The target was an SH3 domain-containing protein from Pseudonocardiaceae, and the sequence used may represent one domain of it. The binding site lay across several β-strands and their neighbouring loops, with a mixture of acidic, aliphatic and aromatic side chains.

Target sequence: MGTRLRKFGAGLAAFMLATTGASIFTASPAVAAVPCGPSAPDKDTRIAQTVNKDPRFPLGVQMRTGPGLNCDPIVRVPWEAWVDLNCFRRGDSVNGVTTWSAVRFAQHFGWISDYHLSGQGSNFNCG

The starting binder, a helical miniprotein of 63 residues: MPKFAKTSKQRRLYRAQLEQIRRALRKAGNGSARREFREIVRTSKSFDEFQERYQELMQELMQ

Predicted complex (target, then binder):
């Protein structure tokens, strides 16, 4: 019984790599899911401008149905457009910024990452 | 102040947008766009109607 068996004796751990725990992997579906359509009471009296920090998107910033990249797009808000701030929520990170403001833009209402809002968006947590 | 700007937030937004379009019109030297903006202010019946027409005009000016 040479050292070869001992090298492969770690093989017990090797077939443990059949940790095709793919089944359990599928079980973390909602962990990253930020709620879409959360409430956003009008707590903030301020307005903000969209700020172009991303030259890849010349048309503007994506407004979404919630504070996450998983939330459906609503409309692209032109850069430098003025928006009416309601409140902020935490959500997906955009270039290190994890807060999003609920805003009104024209007839649309939705969420924009604070990374793209002047003054870092709303100062009031939606709650 | 136009009658369609009824809340303090609407009036604040209108003032910011007025400043914004005045800057754009000065840069463009566009007399017809200036007249169109005055017409939009005069004839819009609600803040939402004004916002929609304002954004259309701004989009044309920024092209």
């Amino acid at each position: 019984m040479g050292t070869r068996l001992r090298k492969f004796g770690a093989g017990l751990a090797a077939f443990m790599l059949a940790t095709t725990g793919a089944s359990i992997f599928t079980a973390s579906p909602a962990v990253a899911a930020v709620p879409c359509g959360p409430s956003a009471p009008d707590k903030d009296t301020r307005i903000a401008q969209t700020v172009n920090k991303d030259p890849r998107f010349p048309l503007g910033v994506q407004m979404r149905t919630g504070p996450g990249l998983n939330c459906d797009p609503i409309v692209r808000v032109p850069w430098e457009a003025w928006v009416d701030l309601n409140c902020f929520r935490r959500g997906d990170s955009v270039n290190g910024v994890t807060t999003w403001s609920a805003v009104r833009f024209a007839q649309h209402f939705g969420w924009i990452s604070d990374y793209h809002l002047s003054g870092q968006g709303s100062n009031f947590n939606c709650g | 102040m136009p009658k369609f700007a009824k809340t303090s937030k609407q009036r604040r937004l209108y003032r910011a947008q007025l400043e914004q379009i005045r800057r754009a019109l000065r840069k463009a030297g566009n007399g017809s766009a200036r007249r169109e903006f005055r017409e939009i202010v005069r004839t819009s019946k609600s803040f939402d109607e004004f916002q929609e027409r304002y954004q259309e005009l701004m989009q044309e000016l920024m092209q």

On helix 1 of the binder, K9 reached the target's D42 and D84, while R12, L13, A16 and Q17 lay along the target's I47 and W82, and Q20 met the backbone of its E80. On helix 3, Q51 and Q55 rested against the target's A106 and F105, respectively.

All structures and outcomes described here were computed, not measured by experiment. Each step introduced one or more mutations into the parent sequence, meaning the best design up to that point, and the variant was compared with that parent.

## Step 1: K9R

With K9R, the predicted affinity of the binder for the target fell sharply. The original lysine had formed salt bridges with the target's D42 and D84, hydrogen-bonded to the backbone of D44 and L85, and lain against T45. The arginine variant could not be placed reliably on the target, so its contacts were unknown. Arginine keeps the positive charge but spreads it over a broad, flat group, which may have suited this site less well than lysine's compact tip. The parent was kept.

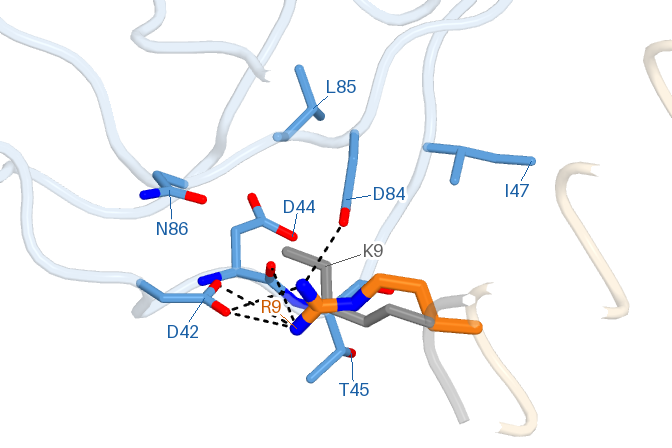
K9R near target residues D42, D44, D84 and L85, with the old side chain in gray, the new one in orange and the target's residues in blue. These views use one predicted model apiece and draw its polar contacts as dashes; the text counts only contacts that most of the models share.

## Step 2: R12V/Q20N/Q51W

Introducing R12V/Q20N/Q51W greatly lowered predicted binding. In the parent, R12 had touched the target's I47 and hydrogen-bonded to the backbone of T45, Q20 had bonded to the backbone of E80, and Q51 had leaned on A106. Valine has no side-chain hydrogen-bond donor, asparagine has a shorter reach than glutamine, and tryptophan needs much more room. Any of these could have hurt, but no dependable model of the complex emerged to tell them apart. All three were dropped.

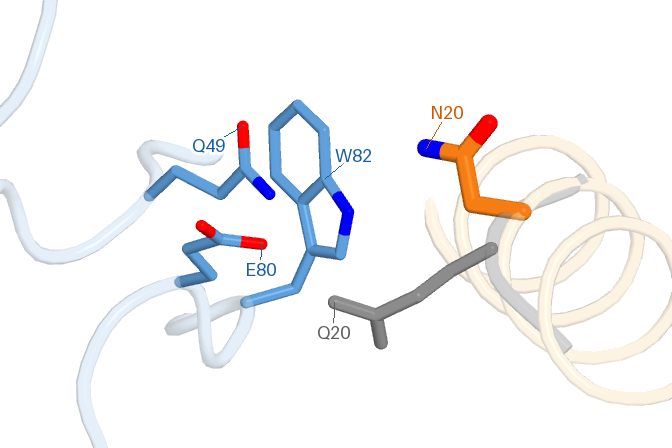
Q20N near target residues Q49, E80 and W82, with the variant overlaid on the parent's pose.

## Step 3: L13F/Q20I/E52A

L13F/Q20I/E52A left the design a much weaker binder in the prediction, again with no trustworthy placement on the target. Phenylalanine put a rigid ring where L13 had fitted against the target's I47 and W82, and isoleucine removed the amide that had bonded to the E80 backbone. On helix 3, E52 had only grazed the target's Q107. The helix 1 mutations therefore seemed the likelier culprits, although neither was isolated, and the parent stood.

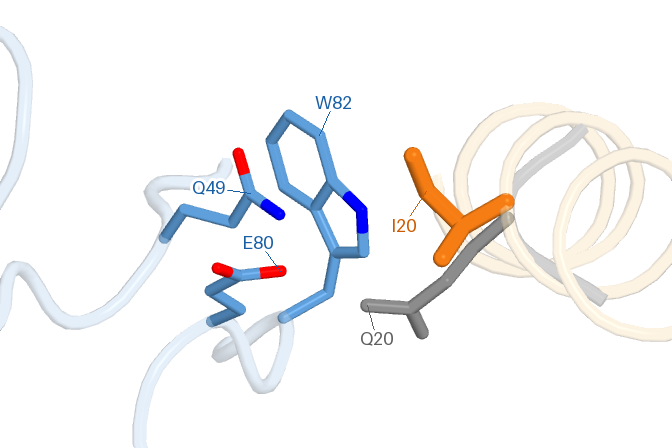
Q20I near target residues Q49, E80 and W82, with the variant superimposed on the parent's pose.

## Step 4: Q55Y

With Q55Y introduced, the computed affinity rose substantially. Glutamine at this helix 3 position had contacted only the target's F105. Tyrosine kept that contact, extended to A81 and hydrogen-bonded to the backbone of W82. Its ring can cover a nonpolar surface while its hydroxyl satisfies an exposed backbone group, a combination that probably suited this patch.

Other parts of the binder also engaged: L13 reached the target's V83, D48 met A106, and E52 formed a hydrogen bond with Q107. The Q55Y variant became the parent sequence.

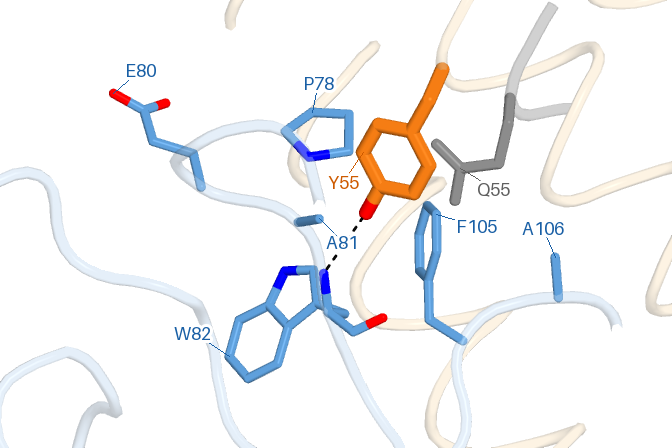
Q55Y with target residues A81, W82 and F105.

## Step 5: L13M/A16L/E52G

The status of L13M/A16L/E52G was a predicted improvement in affinity over the parent. M13 touched the same target residues as the leucine before it, I47, W82 and V83, and L16 took over alanine's place against W82. Flexible methionine and the larger leucine may have fitted this hydrophobic surface more closely. G52 gave up the hydrogen bond to the target's Q107 and merely brushed A106.

Elsewhere, the binder's K9 gained contact with I47 and its Q51 bonded to the W82 backbone, while Q17 drew away from W82. This step alone could not assign the credit, and all three mutations were carried forward.

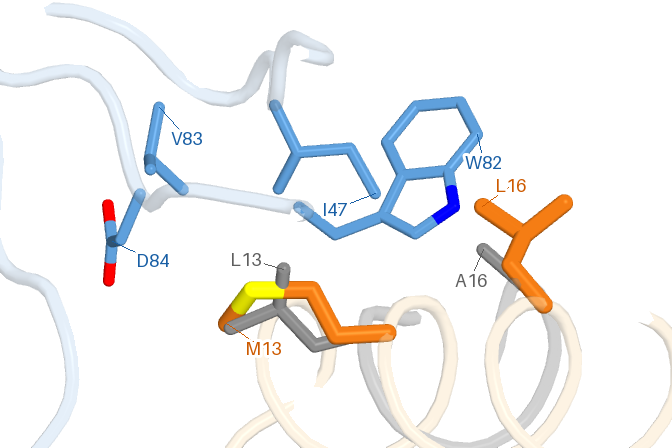
L13M and A16L with target residues I47, W82 and V83.

## Step 6: K9R/L16A/G52E

Upon K9R/L16A/G52E, the complex was predicted to form less readily. This time arginine could be modelled, and it reproduced lysine's contacts, including the salt bridges to the target's D42 and D84. A16 still touched W82, and E52 only skimmed A106 and Q107. The binder's Q17 returned to W82, but Q51 lost its bond to that residue's backbone.

Arginine could evidently reach the acidic site, so its poor showing in step 1 was unlikely to reflect a simple inability to fit. Here the decline could have come from it or from either reversion. The parent was retained.

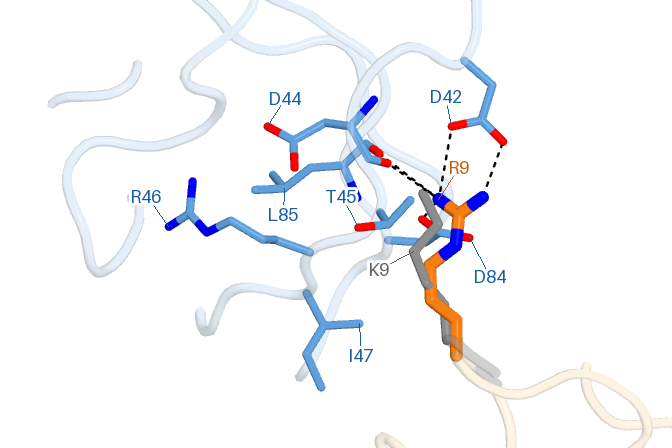
K9R with target residues D42, D44, D84 and L85.

## Step 7: K9L

With K9L, the modelled affinity dropped steeply. Leucine preserved the nonpolar contact with the target's I47 and still lay against D84, but the salt bridges and the hydrogen bonds to the D44 and L85 backbone disappeared. A new bond from the binder's Q59 to the backbone of the target's L59 did not compensate. The loss suggested that lysine's charged tip mattered, beyond the packing of its hydrocarbon stem, and K9 stayed.

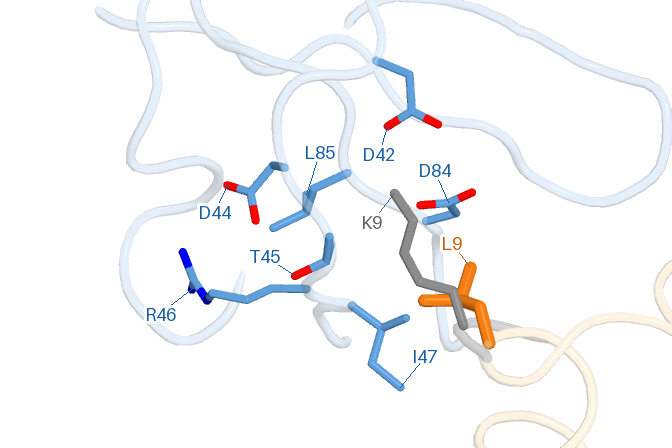
K9L with target residues D42, I47 and D84.

## Step 8: Q17W/D48N/G52I

Introducing Q17W/D48N/G52I lowered predicted binding by a wide margin. Despite its size, W17 on helix 1 made only glancing contact with the target's W82, as glutamine had. On helix 3, N48 kept A106 but lost Q107, and I52 settled against A106. The binder's Q51 added contact with F105 and a hydrogen bond to the A106 backbone.

These contacts did not explain so large a loss, and the variant was discarded. Gaining contacts in a model did not guarantee a better design.

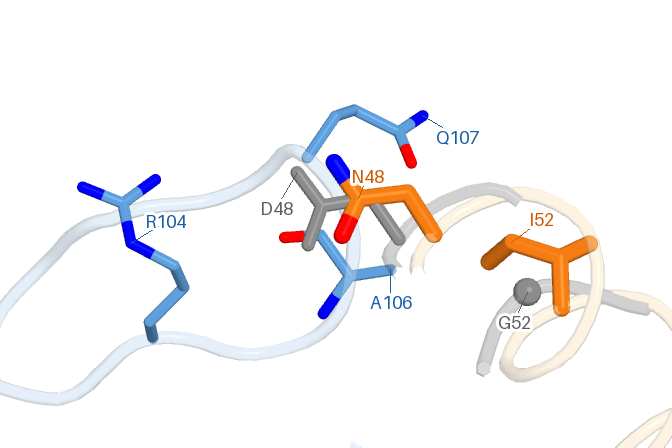
D48N and G52I with target residues R104, A106 and Q107.

## Step 9: K9Y/Q20V/Q51F

K9Y/Q20V/Q51F made the design a far weaker predicted binder, and its position on the target was uncertain. Tyrosine removed the positive charge facing the target's D42 and D84, while valine and phenylalanine removed the amides that had bonded to the backbone of E80 and W82. Losing so much polar anchoring was a plausible cause, though the share of each mutation was unknown. None was adopted.

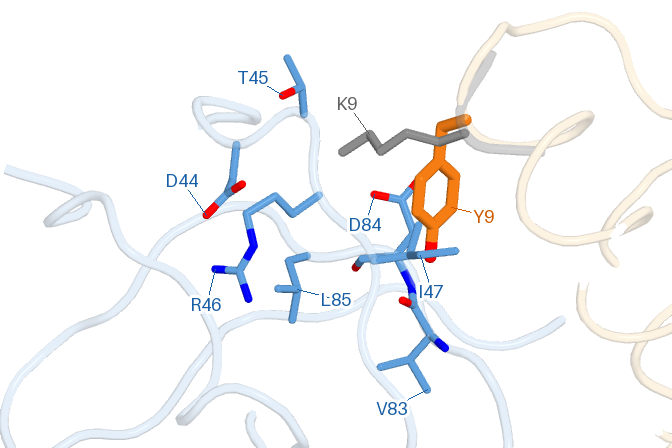
K9Y near target residues D44, D84 and L85, with the variant laid over the parent's pose.

## Step 10: R12Q/V41I/R42A

With R12Q/V41I/R42A introduced, the computed affinity held about steady. By now R12 was only resting against the target's I47, without its original bond to T45, and glutamine made the same contact. The binder's L16 also reached I47. Binder positions 41 and 42, on helix 2, had no lasting contact with the target before or after mutation, which probably explained their tolerance. With no clear gain, the parent remained in place.

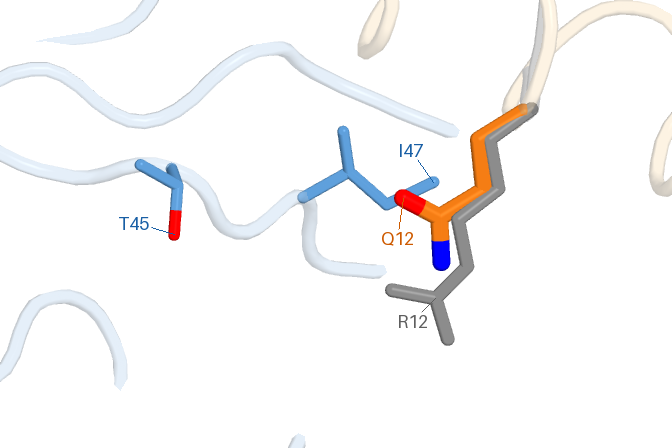
R12Q with target residues T45 and I47.

## Step 11: Y55M

The status of Y55M was a greatly diminished predicted affinity. Methionine still touched the target's F105 and picked up P78, and the binder's Q51 also met F105. However, the contact with A81 and the hydrogen bond from position 55 to the W82 backbone were gone. Both glutamine and methionine had now reached F105 and fared much worse than tyrosine, suggesting that the ring, its hydroxyl or both were what counted. Y55 was kept.

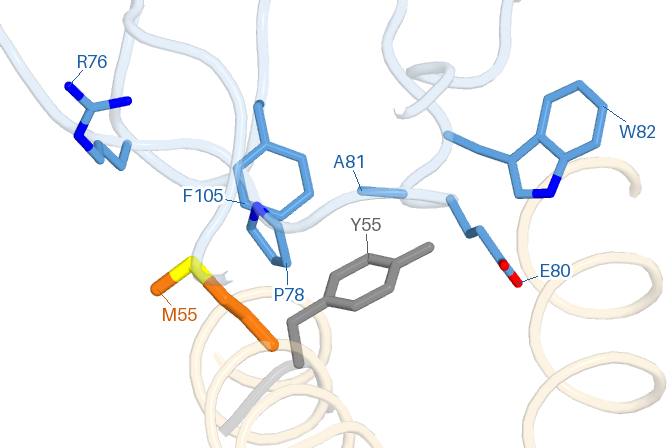
Y55M with target residues P78, A81, W82 and F105.

## Step 12: M62R

Upon M62R, the complex was expected to form about as readily as before. Methionine, near the end of helix 3, had made no consistent contact with the target. Arginine formed a salt bridge with the target's E80 and a hydrogen bond to the backbone of W79. Such bonds at the rim of an interface compete with water and require a flexible side chain to become ordered, which may have cancelled their benefit. The mutation was not carried forward.

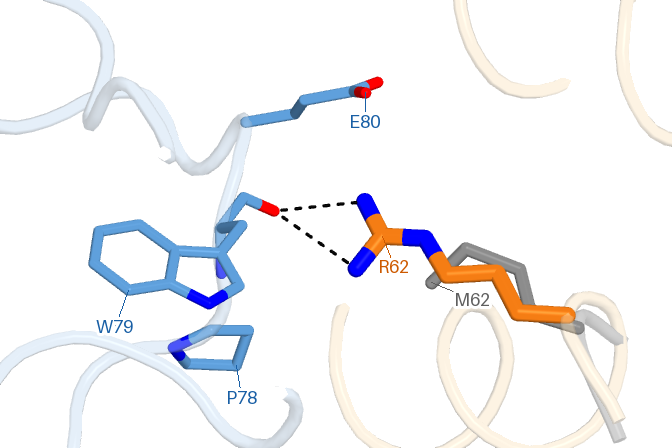
M62R with target residues P78, W79 and E80.

## Step 13: M13V

With M13V, the predicted affinity fell heavily. Methionine had spanned the target's I47, W82 and V83, whereas valine reached only I47. The binder also lost the contact between K9 and I47 and the bond from Q51 to the W82 backbone. Valine is short and branches close to the main chain, so it probably underfilled the patch and loosened the seating of helices 1 and 3. The parent was unchanged.

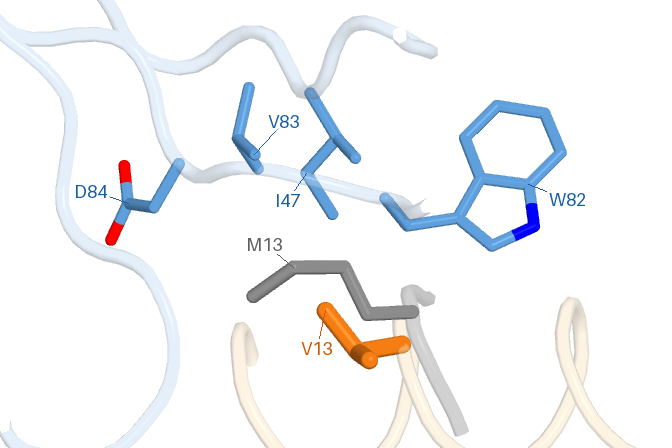
M13V with target residues I47, W82 and V83.

## Step 14: R12Q

Introducing R12Q by itself left predicted binding essentially intact. As in step 10, glutamine lay against the target's I47 just as arginine had. Both have a stretch of methylene groups that can supply this contact, so the positive charge appeared dispensable in this parent. The mutation offered no clear advantage, and R12 stayed.

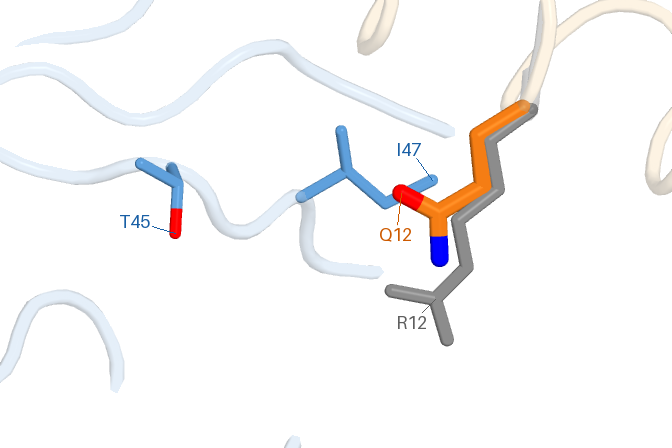
R12Q beside target residues T45 and I47.

## Step 15: M13L

M13L left the design a much weaker binder by prediction. Leucine held the target's I47 and W82 but missed V83. Although the binder's L16 gained contact with I47, K9 lost it, and Q51 again lost its bond to the W82 backbone.

Leucine had reached V83 in step 4, so its fit seemed to depend on the surrounding residues. In the present parent, the long, unbranched methionine apparently fitted better than either leucine or valine. This supported a role for L13M in the gain at step 5, and M13 was retained.

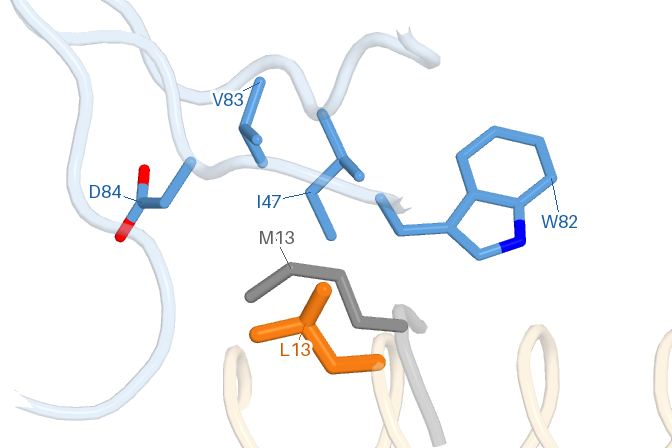
M13L with target residues I47, W82 and V83.

## Step 16: K9Y/D48V/Y55I

With K9Y/D48V/Y55I introduced, the computed affinity plunged, and no reliable arrangement of the complex was found. The variant lacked both the charge that had paired with the target's D42 and D84 and the tyrosine that had linked A81, W82 and F105. Valine also replaced the aspartate beside A106 and Q107. Steps 7 and 11 made positions 9 and 55 the likely sources of the loss, but the individual effects could not be separated. The variant was set aside.

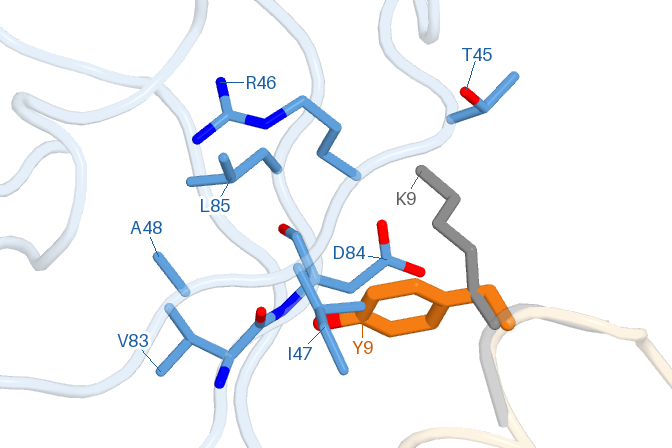
K9Y near target residues T45, I47, D84 and L85, with the variant overlaid on the parent's pose.

## Step 17: Q51N

The status of Q51N was a large decline in predicted affinity from the parent. Asparagine still touched the target's A106 but no longer hydrogen-bonded to the backbone of W82. It carries the same amide as glutamine on a chain shorter by one methylene, so insufficient reach was the likely reason. Q51 was kept.

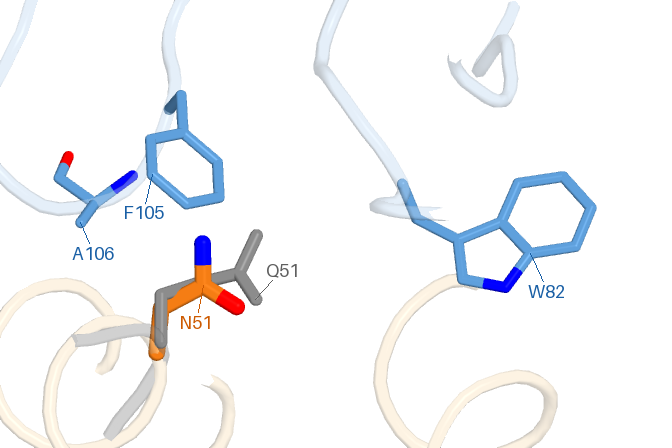
Q51N with target residues W82, F105 and A106.

## What the predictions favored

The best design was the one made in step 5. It carried L13M/A16L/E52G/Q55Y relative to the start and was predicted to bind far better, with a confidently modelled interface.

Final sequence: MPKFAKTSKQRRMYRLQLEQIRRALRKAGNGSARREFREIVRTSKSFDEFQGRYYELMQELMQ

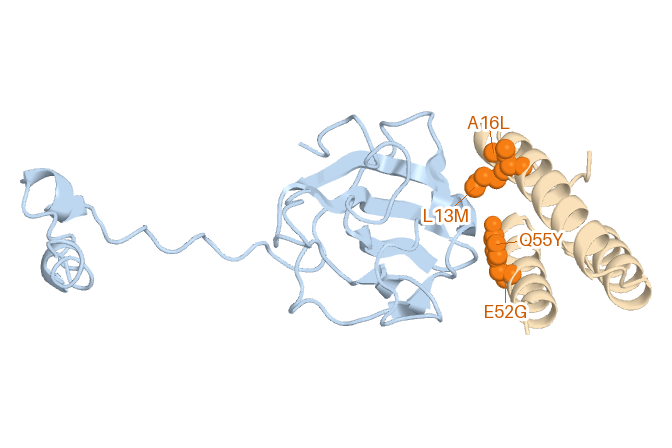
The whole final complex, with the target in pale blue, the binder in pale orange and the side chains that differ from the start as orange spheres.

The predictions favored a binder anchored chiefly by four positions. On helix 1, position 9 called for lysine, pairing with the target's D42 and D84 and bonding to the nearby backbone. Position 13 called for a long, flexible hydrophobic side chain, methionine, across I47, W82 and V83. On helix 3, position 51 needed glutamine's reach to the W82 backbone, and position 55 did best with tyrosine, which bonded to that backbone too while covering A81 and F105.

The binder's L16, Q20, D48 and Q59 made supporting contacts whose individual worth was not established. Position 12 accepted glutamine, helix 2 tolerated the mutations tried, and a salt bridge from position 62 brought no clear predicted gain. The changes to avoid were removing the charge at position 9, shortening or branching the side chain at 13, shortening it at 51 and giving up the tyrosine at 55. Even the conservative swaps K9R, M13L and Q51N carried large predicted costs when tried alone, suggesting that this target was sensitive to the length and shape of a side chain as well as its chemical class.